Antibody mutations against a bacterial beta-phosphoglucomutase family hydrolase

Target hydrolase: MNLVPSHVKGLIFDCDGTVADTMPLHYRAWVAVLNEHNADFPEAMFYEMAGMPTRTIIELLNQRHGYNINYVEAAGRKEEVFLNSLHEVLPIEPIATVVREYAGKLPMAVATGGTRAICEKTLHFLGLKEHFDAIVTADDVKHGKPAPDIFLEAARRINVEPVHCLAFEDADLGLESARAAGMEVVDIRPLRKP

Starting antibody Fv, numbered sequentially along each chain: VH: QVQLVQSGAEVKKPGASVKVSCKVSGYDMLLLSTHWVRQAPGKGLEWMGGFDLLIRETIYAQKFQGRVTMTEDTSTDTAYMELSSLRSEDTAVYYCATSEDFGSSFLIFNPWGRGTLVTVSS VL: QSALTQPPSASGSPGQSVTISCTGTSSNIGRYKKVSWYQQHPGKAPKLMIYEVNVRPSGVPDRFSGSKSGNTASLTVSGLQAEDEADYYCSSWDSSLNSAVFGTGTKVTVL

In silico complex, binder last:
Amino acid sequence: MNLVPSHVKGLIFDCDGTVADTMPLHYRAWVAVLNEHNADFPEAMFYEMAGMPTRTIIELLNQRHGYNINYVEAAGRKEEVFLNSLHEVLPIEPIATVVREYAGKLPMAVATGGTRAICEKTLHFLGLKEHFDAIVTADDVKHGKPAPDIFLEAARRINVEPVHCLAFEDADLGLESARAAGMEVVDIRPLRKP
Amino acid sequence: QVQLVQSGAEVKKPGASVKVSCKVSGYDMLLLSTHWVRQAPGKGLEWMGGFDLLIRETIYAQKFQGRVTMTEDTSTDTAYMELSSLRSEDTAVYYCATSEDFGSSFLIFNPWGRGTLVTVSS
Amino acid sequence: QSALTQPPSASGSPGQSVTISCTGTSSNIGRYKKVSWYQQHPGKAPKLMIYEVNVRPSGVPDRFSGSKSGNTASLTVSGLQAEDEADYYCSSWDSSLNSAVFGTGTKVTVL
């Protein structure tokens, strides 16, 4: 399937859940940490909470199940476990194929709600980092998704008018953000294996 | 934020070695690459090499291959640069700097340490 | 020998603009999008002023801007102020050297 129309002059990708299949690594990190506190964290519950801040997840677990987990301590442990497993990250192949196909042909950027350090290392382990001309994070803009700011900044950095950009996203807030920036957007969720 | 604290000035004789330290605080060292840049008196900046702890890769500038070793001690959050077979032209201020970027992207150095003066004289 | 050439000096009066060029090759500036600029006052460590896609770190005034065309990057300081008097260095990765490279440096003087 050809995902890139001929009129498109720049490509902008979300990272987590779009280019990089990081969710399994996040789940494994949560399980490891919560097992240290004798707390159960079923996979279905994890996916229900996906996208919530770490503090919110801990607060909900404590509230719902009577745990007394210190969220600062647990968040730090979870990040450590996640980082040590990051070399195992796998690409979301339909999207990684687009990145490889257009590398050196169209300018490409990442627009991520995550941190630059983690995004850079994720893309490094995927072997995709050098294909991107810019990485834009939530810290680079005033308003996060669903505001258009992050996609507008990504377009600016690759020197392509937003109307000529194609965005790739896997979350409702990100799709809304890209549309608000005046971009065509591909919802990649149907392309991702369950 | 990230803070880099370097060891004090050193005076060495030609042929000796020097080991400069750079303590990293305020950020997880696994998320950073650490780089060493030197500046001879009245001269420009010269990149010596860099190391990324999480990726476990090191790149040395060709000029320093065989004379430089860059290491890190995660138990003390300290990076080290050792330069051997010192010559008078190795007299310089040696800076550590960090980056959230790595590989062909070692170009964004922020922040920098204050520098360590190494003087090589007879 | 540095792979990136800058003019040794540039000057302007307060309120004027100064543009500093950084000329490289197809193995560095012509190949990579990530060009950075550093300001260095006497006796101080370098400070990041601009990185790729004309980006200013937090705390850097919007009078600092960068651009790139072919093998040449440029730093422009508009609305020149006394504290802008410093040495300025560009940097890029170089694929043939497998190294970060810095420019030769430009001393900016505010008249």
């Amino acid at each position: 399937m050809n995902l890139v129309p001929s009129h498109v002059k720049g490509l902008i990708f979300d990272c987590d859940g779009t280019v990089a299949d990081t969710m399994p690594l996040h789940y494994r990190a949560w399980v490891a940490v919560l097992n240290e506190h004798n707390a159960d964290f079923p996979e279905a519950m994890f996916y229900e909470m996906a996208g919530m801040p770490t503090r919110t997840i801990i607060e909900l677990l404590n509230q719902r199940h009577g745990y007394n987990i210190n969220y600062v301590e647990a968040a730090g442990r979870k990040e450590e476990v996640f980082l040590n497993s990051l070399h195992e990250v796998l690409p979301i192949e339909p999207i990684a194929t687009v990145v490889r196909e257009y590398a050196g042909k169209l300018p490409m950027a990442v627009a991520t709600g995550g941190t630059r350090a983690i995004c850079e290392k994720t893309l490094h382990f995927l072997g995709l980092k050098e294909h991107f001309d810019a990485i834009v994070t939530a810290d680079d803009v005033k308003h996060g998704k669903p505001a258009p700011d992050i996609f507008l900044e990504a377009a600016r950095r690759i020197n392509v008018e937003p109307v000529h950009c194609l965005a790739f996203e896997d979350a409702d807030l990100g799709l809304e953000s890209a549309r608000a920036a005046g971009m065509e957007v591909v919802d990649i969720r149907p392309l991702r294996k369950p | 934020q990230v803070q880099l604290v370097q060891s004090g000035a050193e005076v060495k004789k030609p042929g000796a070695s020097v080991k400069v330290s750079c303590k990293v605080s305020g950020y997880d060292m696994l998320l950073l690459s650490t780089h060493w840049v030197r500046q001879a008196p009245g001269k420009g900046l010269e990149w010596m090499g860099g190391f990324d702890l999480l990726i476990r890769e090191t790149i040395y500038a060709q000029k320093f291959q065989g004379r430089v070793t860059m290491t890190e001690d995660t138990s003390t959050d300290t990076a080290y640069m050792e330069l051997s077979s010192l010559r008078s032209e190795d007299t310089a201020v040696y800076y550590c700097a960090t980056s959230e970027d790595f590989g062909s992207s070692f170009l964004i150095f922020n922040p920098w340490g204050r520098g360590t003066l190494v003087t090589v004289s007879s | 020998q540095s792979a990136l050439t800058q003019p040794p000096s540039a000057s302007g009066s307060p309120g004027q603009s100064v543009t500093i060029s950084c000329t490289g090759t197809s193995s560095n500036i012509g190949r990579y999008k990530k060009v950075s600029w550093y300001q260095q006052h006497p006796g101080k460590a370098p400070k990041l002023m601009i990185y790729e896609v004309n980006v200013r770190p937090s705390g850097v005034p919007d009078r600092f801007s960068g651009s790139k065309s072919g093998n040449t990057a440029s730093l422009t300081v508009s609305g020149l102020q006394a504290e802008d008097e410093a040495d300025y260095y560009c940097s890029s990765w170089d694929s043939s050297l497998n190294s970060a490279v810095f420019g030769t440096g430009t001393k900016v003087t505010v008249l």

The structures and outcomes here are all predictions, with no measured affinities behind them.

1. What happens with heavy L54W+S104H and light Y51F+V55Y? Result: predicted affinity decreases sharply, and the starting design remains the baseline. In that design, heavy Leu54 in CDR-H2 rests against target Leu83 and Lys121, and light Val55 in CDR-L2 against target Arg157, while the other two sites only graze the target. The candidate cannot be placed reliably. Its larger rings may crowd the interface, but no single mutation can be blamed.

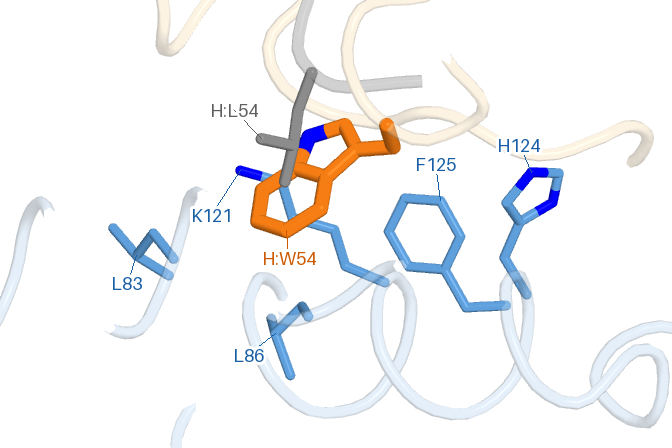
Heavy L54W near target Leu83, Lys121 and Phe125, with the old side chain gray, the new one orange and target residues blue. Throughout, dashed lines are the polar contacts of just the one model drawn; the text goes by what most predictions agree on, which may be fewer bonds.

2. How does heavy L30F+L31R+D101T+G103V fare, in CDR-H1 and CDR-H3? Result: a large decrease in predicted affinity, with no dependable binding geometry. Heavy Leu31 lay against target Leu83 and Ala117, a nonpolar patch that probably suits arginine poorly. Threonine also cannot replace the salt bridge from heavy Asp101 to target Lys129. Either could matter, while the other two sites had only marginal contact.

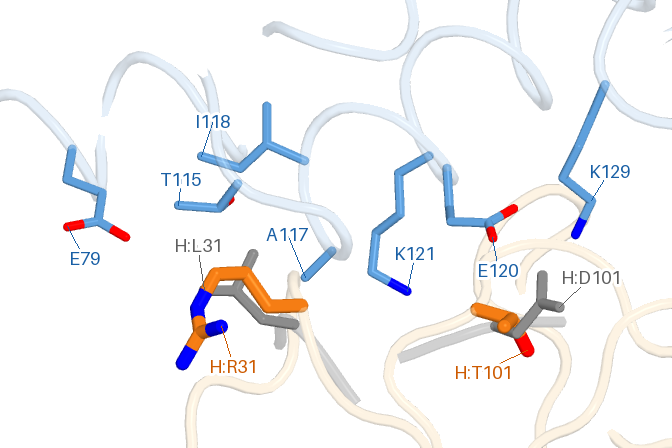
Heavy L31R+D101T overlaid on the baseline pose, near target Ala117, Glu120 and Lys129.

3. What does light E52D do in CDR-L2? Result: predicted affinity decreases steeply. Aspartate keeps the charge and is just one methylene shorter, yet the modelled complex becomes uncertain. Light Glu52 has no consistent target contact in the baseline, so its contacts there do not explain the loss.

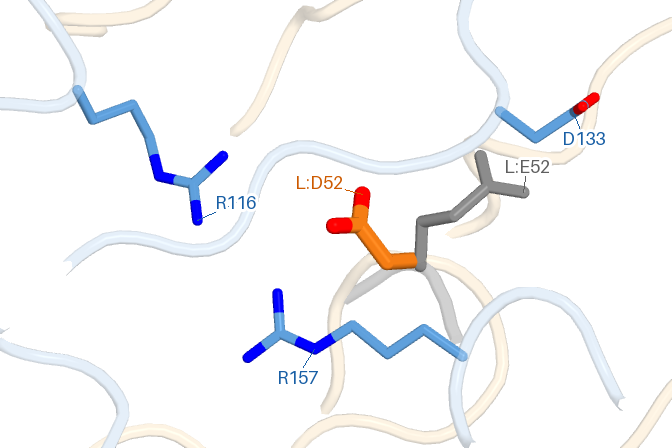
Light E52D overlaid on the baseline pose, near target Arg116, Asp133 and Arg157.

4. What follows from heavy E100Y+F102D in CDR-H3 with light V53E+N54D in CDR-L2? Result: predicted affinity decreases greatly, and no reliable arrangement emerges. Heavy Glu100 sat against target Arg116 and hydrogen-bonded to the target Ala117 backbone, while the backbone of heavy Phe102 bonded to target Lys129. The light sites had little or no contact, so a disturbed CDR-H3 is a plausible but unisolated cause.

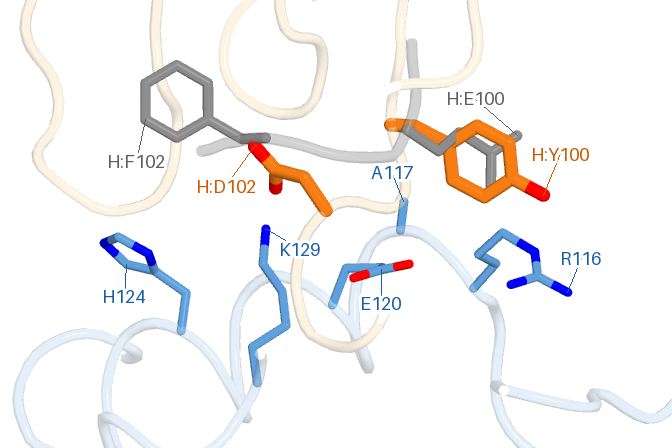
Heavy E100Y+F102D overlaid on the baseline pose, near target Arg116, Ala117 and Lys129.

5. How does heavy L54F+S105P+I108R compare? Result: predicted affinity increases, making this the baseline. Heavy Phe54 keeps leucine's contacts and reaches the hydrophobic target residues Leu86 and Phe125. In CDR-H3, heavy Pro105 settles against target Glu130, where serine only brushed target Lys129. Heavy Arg108, unlike isoleucine, meets target Arg116, despite their shared charge. Heavy Leu31 loses its packing with target Ala117, and heavy Glu100 its hydrogen bond there. The added packing may outweigh these losses, though the credit cannot be divided.

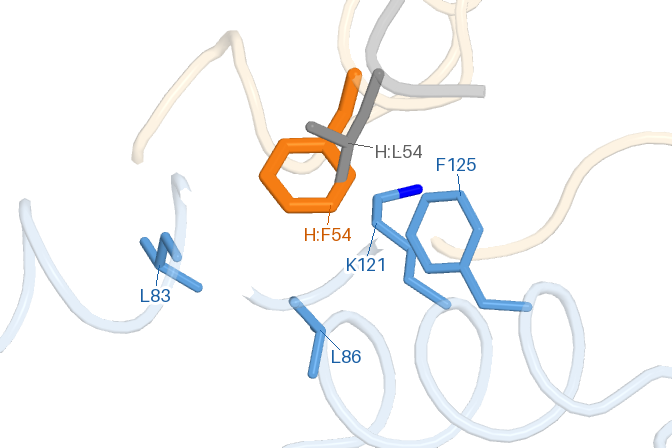
Heavy L54F among target Leu83, Leu86, Lys121 and Phe125.

6. What comes of heavy D52W+S104R+R108S with light R31G? Result: predicted affinity decreases sharply, leaving the antibody's placement uncertain. Tryptophan cannot keep the salt bridge between heavy Asp52 in CDR-H2 and target Lys121, and heavy Arg104 would bring positive charge near target Lys129. Also replaced are heavy Arg108, which touched target Arg116, and light Arg31 in CDR-L1, which bonded to the target Gly104 backbone. Any of these could contribute.

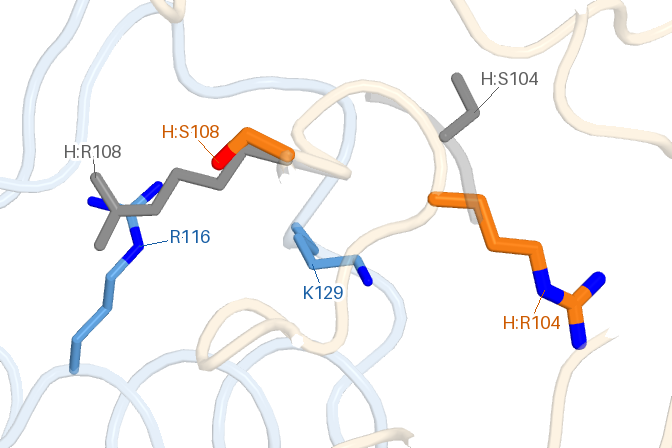
Heavy S104R+R108S overlaid on the baseline pose, near target Arg116 and Lys129.

7. What is the effect of heavy P105E alone? Result: an increase in predicted affinity, and the mutation is carried forward. Glutamate gives up proline's packing against target Glu130 and finds no lasting partner. Packing also disappears between heavy Arg108 and target Arg116, and between light Lys34 and target Asp133. The contacts offer no clear reason for the gain.

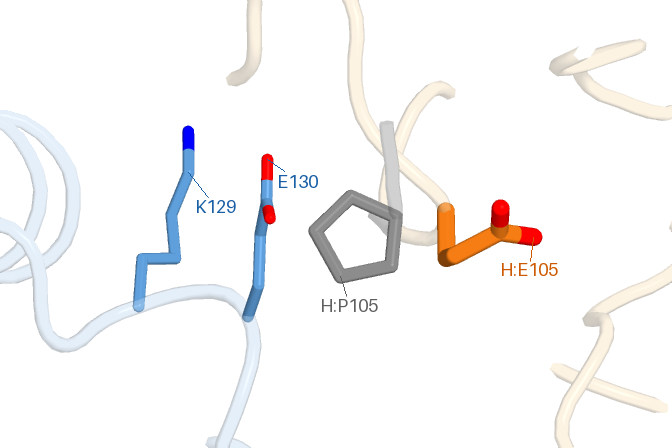
Heavy P105E beside target Lys129 and Glu130.

8. What about heavy F54L+I55L+E105P with light V53D? Result: predicted affinity increases, and this candidate becomes the baseline. Heavy Leu54 gives up the ring's extra reach, while neighbouring Leu55 adds target Lys121 to isoleucine's contacts with target His124 and Phe125. The restored heavy Pro105 lies against target Lys129 and Glu130, and light position 53 still has no stable contact. Heavy Asp101 switches its salt bridge from target Lys129 to Arg116, and heavy Leu31 replaces heavy Tyr27 against target Ala117. Two mutations reverse earlier ones, so their value may depend on context.

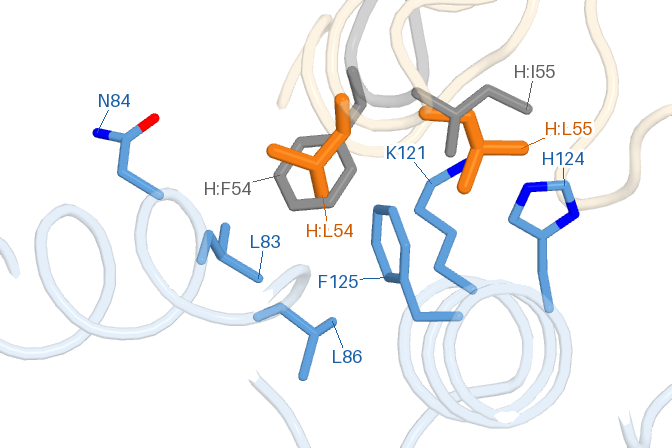
Heavy F54L+I55L near target Leu83, Lys121, His124 and Phe125.

9. How does heavy L31V fare in CDR-H1? Result: predicted affinity is about the same, so the baseline keeps leucine. Valine still covers target Leu83 and Ala117, suggesting that either aliphatic side chain suits this patch. A new hydrogen bond from its backbone to target Lys121 brings no evident benefit.

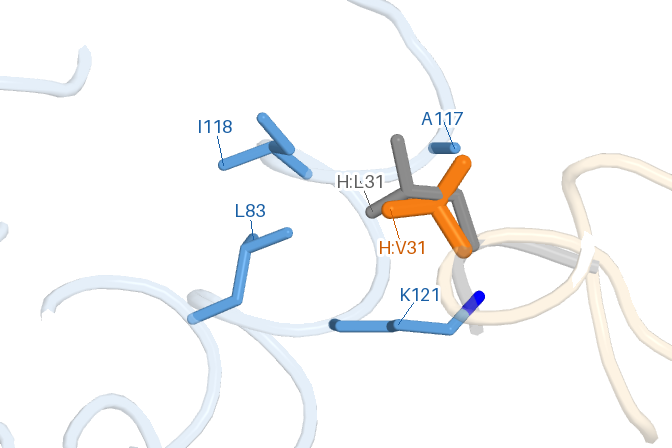
Heavy L31V near target Leu83, Ala117 and Lys121.

10. What does heavy R56K do in CDR-H2? Result: predicted affinity holds roughly steady, and the mutation is not kept. Arginine only skims target His87, and lysine has no regular partner, as might be expected at a peripheral site. Heavy Leu31 gains contact with target Ile118 to little effect.

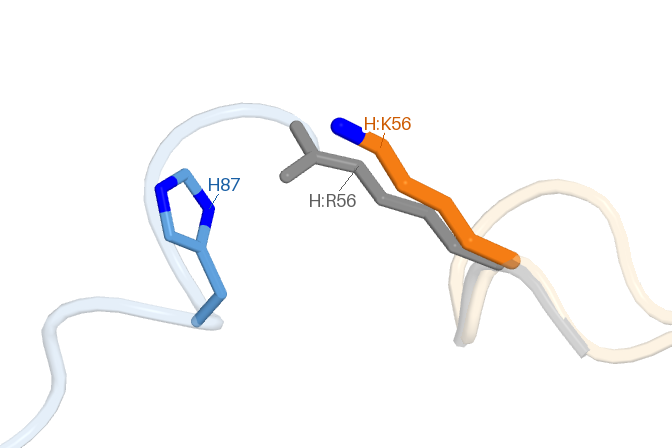
Heavy R56K beside target His87.

11. What happens with heavy L54F and light Y32F+V55Y? Result: predicted affinity decreases greatly. Light Tyr32 in CDR-L1 hydrogen-bonded to the target Gly104 backbone and nestled against target His131 and Phe132. Phenylalanine, lacking the hydroxyl, touches target Asp133 instead, and both light Lys34 and heavy Leu31 lose some packing. Heavy Phe54 repeats its contacts from candidate 5, and light Tyr55 still meets target Arg157. The missing hydroxyl is therefore the leading suspect, although it is not tested alone.

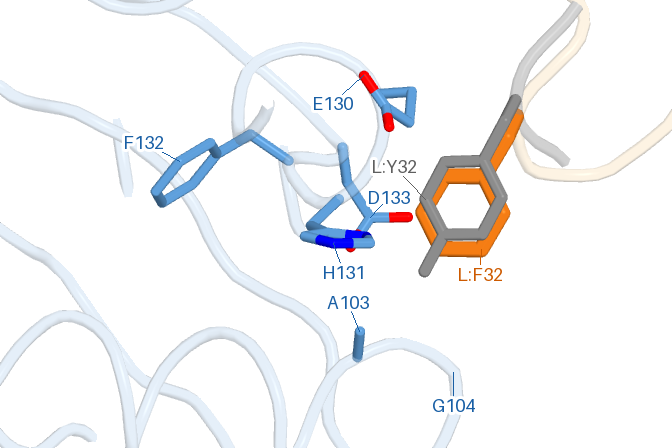
Light Y32F near target Gly104, His131, Phe132 and Asp133.

12. What is the effect of heavy F106P in CDR-H3? Result: a large decrease in predicted affinity. The phenylalanine spread across target Lys129, Phe132, Asp133, Ala134 and Ile135, whereas proline merely grazes target Glu120. Heavy Asp101 also loses its salt bridge to target Arg116, and heavy Phe102 its backbone bond to target Glu120. This one mutation is responsible, probably by both removing a broad packing surface and reshaping the loop.

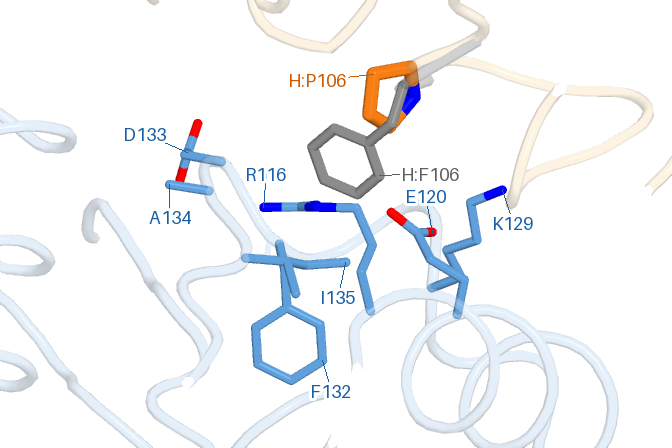
Heavy F106P near target Glu120, Lys129, Phe132 and Ile135.

13. How does heavy L55G+E57D+F106Y with light R31Y compare? Result: predicted affinity decreases steeply, without a trustworthy model of the complex. Glycine removes the packing side chain of heavy Leu55, and tyrosine cannot reproduce the salt bridge from light Arg31 to target Asp133. Heavy Tyr106 adds a hydroxyl where space may be tight, while heavy Glu57 only brushed target His124. These effects cannot be separated.

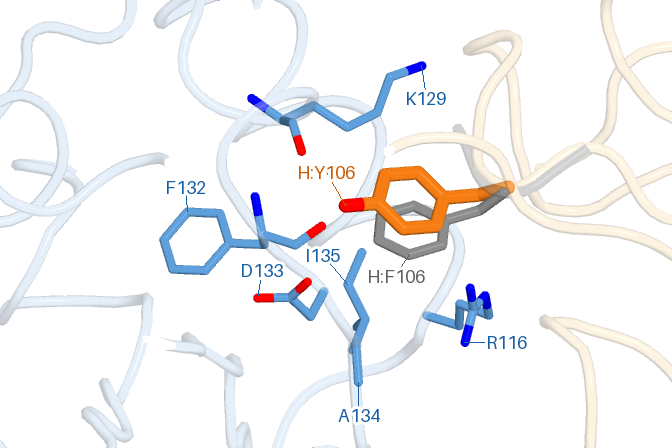
Heavy F106Y overlaid on the baseline pose, near target Lys129, Phe132 and Ile135.

14. What follows from heavy Y27F+F106T+R108W with light Y32K? Result: predicted affinity decreases sharply. Heavy Thr106 loses the ring's broad packing, as proline did, and heavy Asp101 and Phe102 again shed contacts. Light Lys32 trades the bond to target Gly104 for one to the target His131 backbone and a salt bridge with target Asp133. Heavy Trp108 still meets target Arg116, and heavy position 27 in CDR-H1 loses only faint contacts. Given candidate 12, losing heavy Phe106 probably contributes.

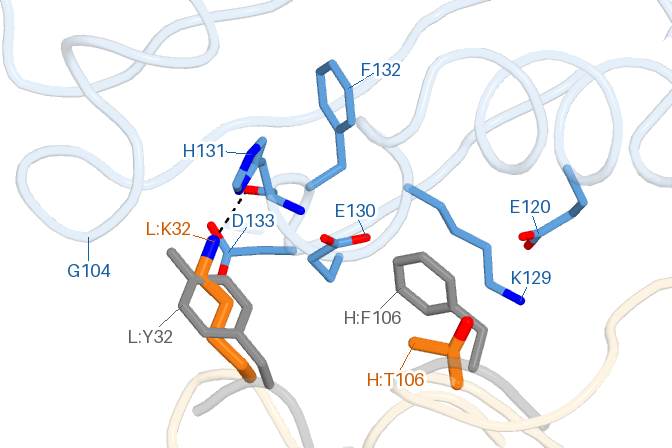
Light Y32K and heavy F106T near target Gly104, Glu120, His131 and Asp133.

15. What does heavy F102L do in CDR-H3? Result: predicted affinity is essentially unchanged, and the baseline stands. The residue's backbone bonds to target Glu120 and Lys129 vanish, as does the salt bridge from heavy Asp101 to target Arg116. New contacts may compensate: heavy Glu57 hydrogen-bonds to target His124, and heavy Glu100 touches target Glu120, albeit with like charges close together.

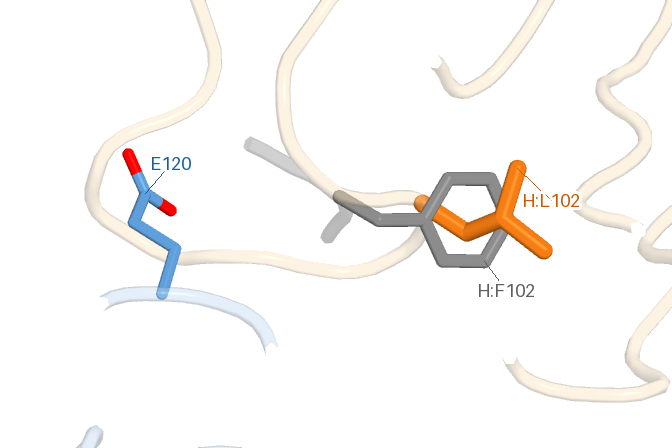
Heavy F102L beside target Glu120.

The best design overall is candidate 8, which differs from the start by heavy I55L+S105P+I108R and light V53D. Its predicted affinity is far higher than the starting design's, and its interface is modelled with confidence.

Final sequence: VH: QVQLVQSGAEVKKPGASVKVSCKVSGYDMLLLSTHWVRQAPGKGLEWMGGFDLLLRETIYAQKFQGRVTMTEDTSTDTAYMELSSLRSEDTAVYYCATSEDFGSPFLRFNPWGRGTLVTVSS VL: QSALTQPPSASGSPGQSVTISCTGTSSNIGRYKKVSWYQQHPGKAPKLMIYEDNVRPSGVPDRFSGSKSGNTASLTVSGLQAEDEADYYCSSWDSSLNSAVFGTGTKVTVL

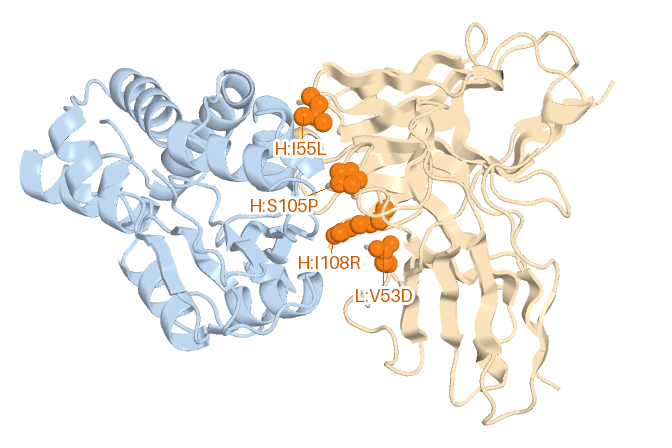
The final complex, with the target pale blue, the antibody pale orange and side chains that differ from the start as orange spheres.

The predictions most clearly favor phenylalanine at heavy 106, lying across target Lys129 and Phe132 to Ile135, and glutamate at light 52, which bridges to target Arg116 and Arg157 in the final model. They also favor moderately sized hydrophobic side chains against the target's helices: leucine or valine at heavy 31, leucine or phenylalanine at heavy 54, and leucine or isoleucine at heavy 55.

Combined mutations suggest keeping an acid at heavy 52 for target Lys121, arginine at light 31 for target Asp133, and tyrosine at light 32 for the target Gly104 backbone. Heavy Glu100, Asp101 and Arg108 gather around target Arg116, though none is tested alone, while heavy 56, 102 and 105 tolerate some change. The predictions argue against removing the ring at heavy 106 or shortening light Glu52 and, less certainly, against placing charge at heavy 31 or tryptophan at heavy 52 or 54.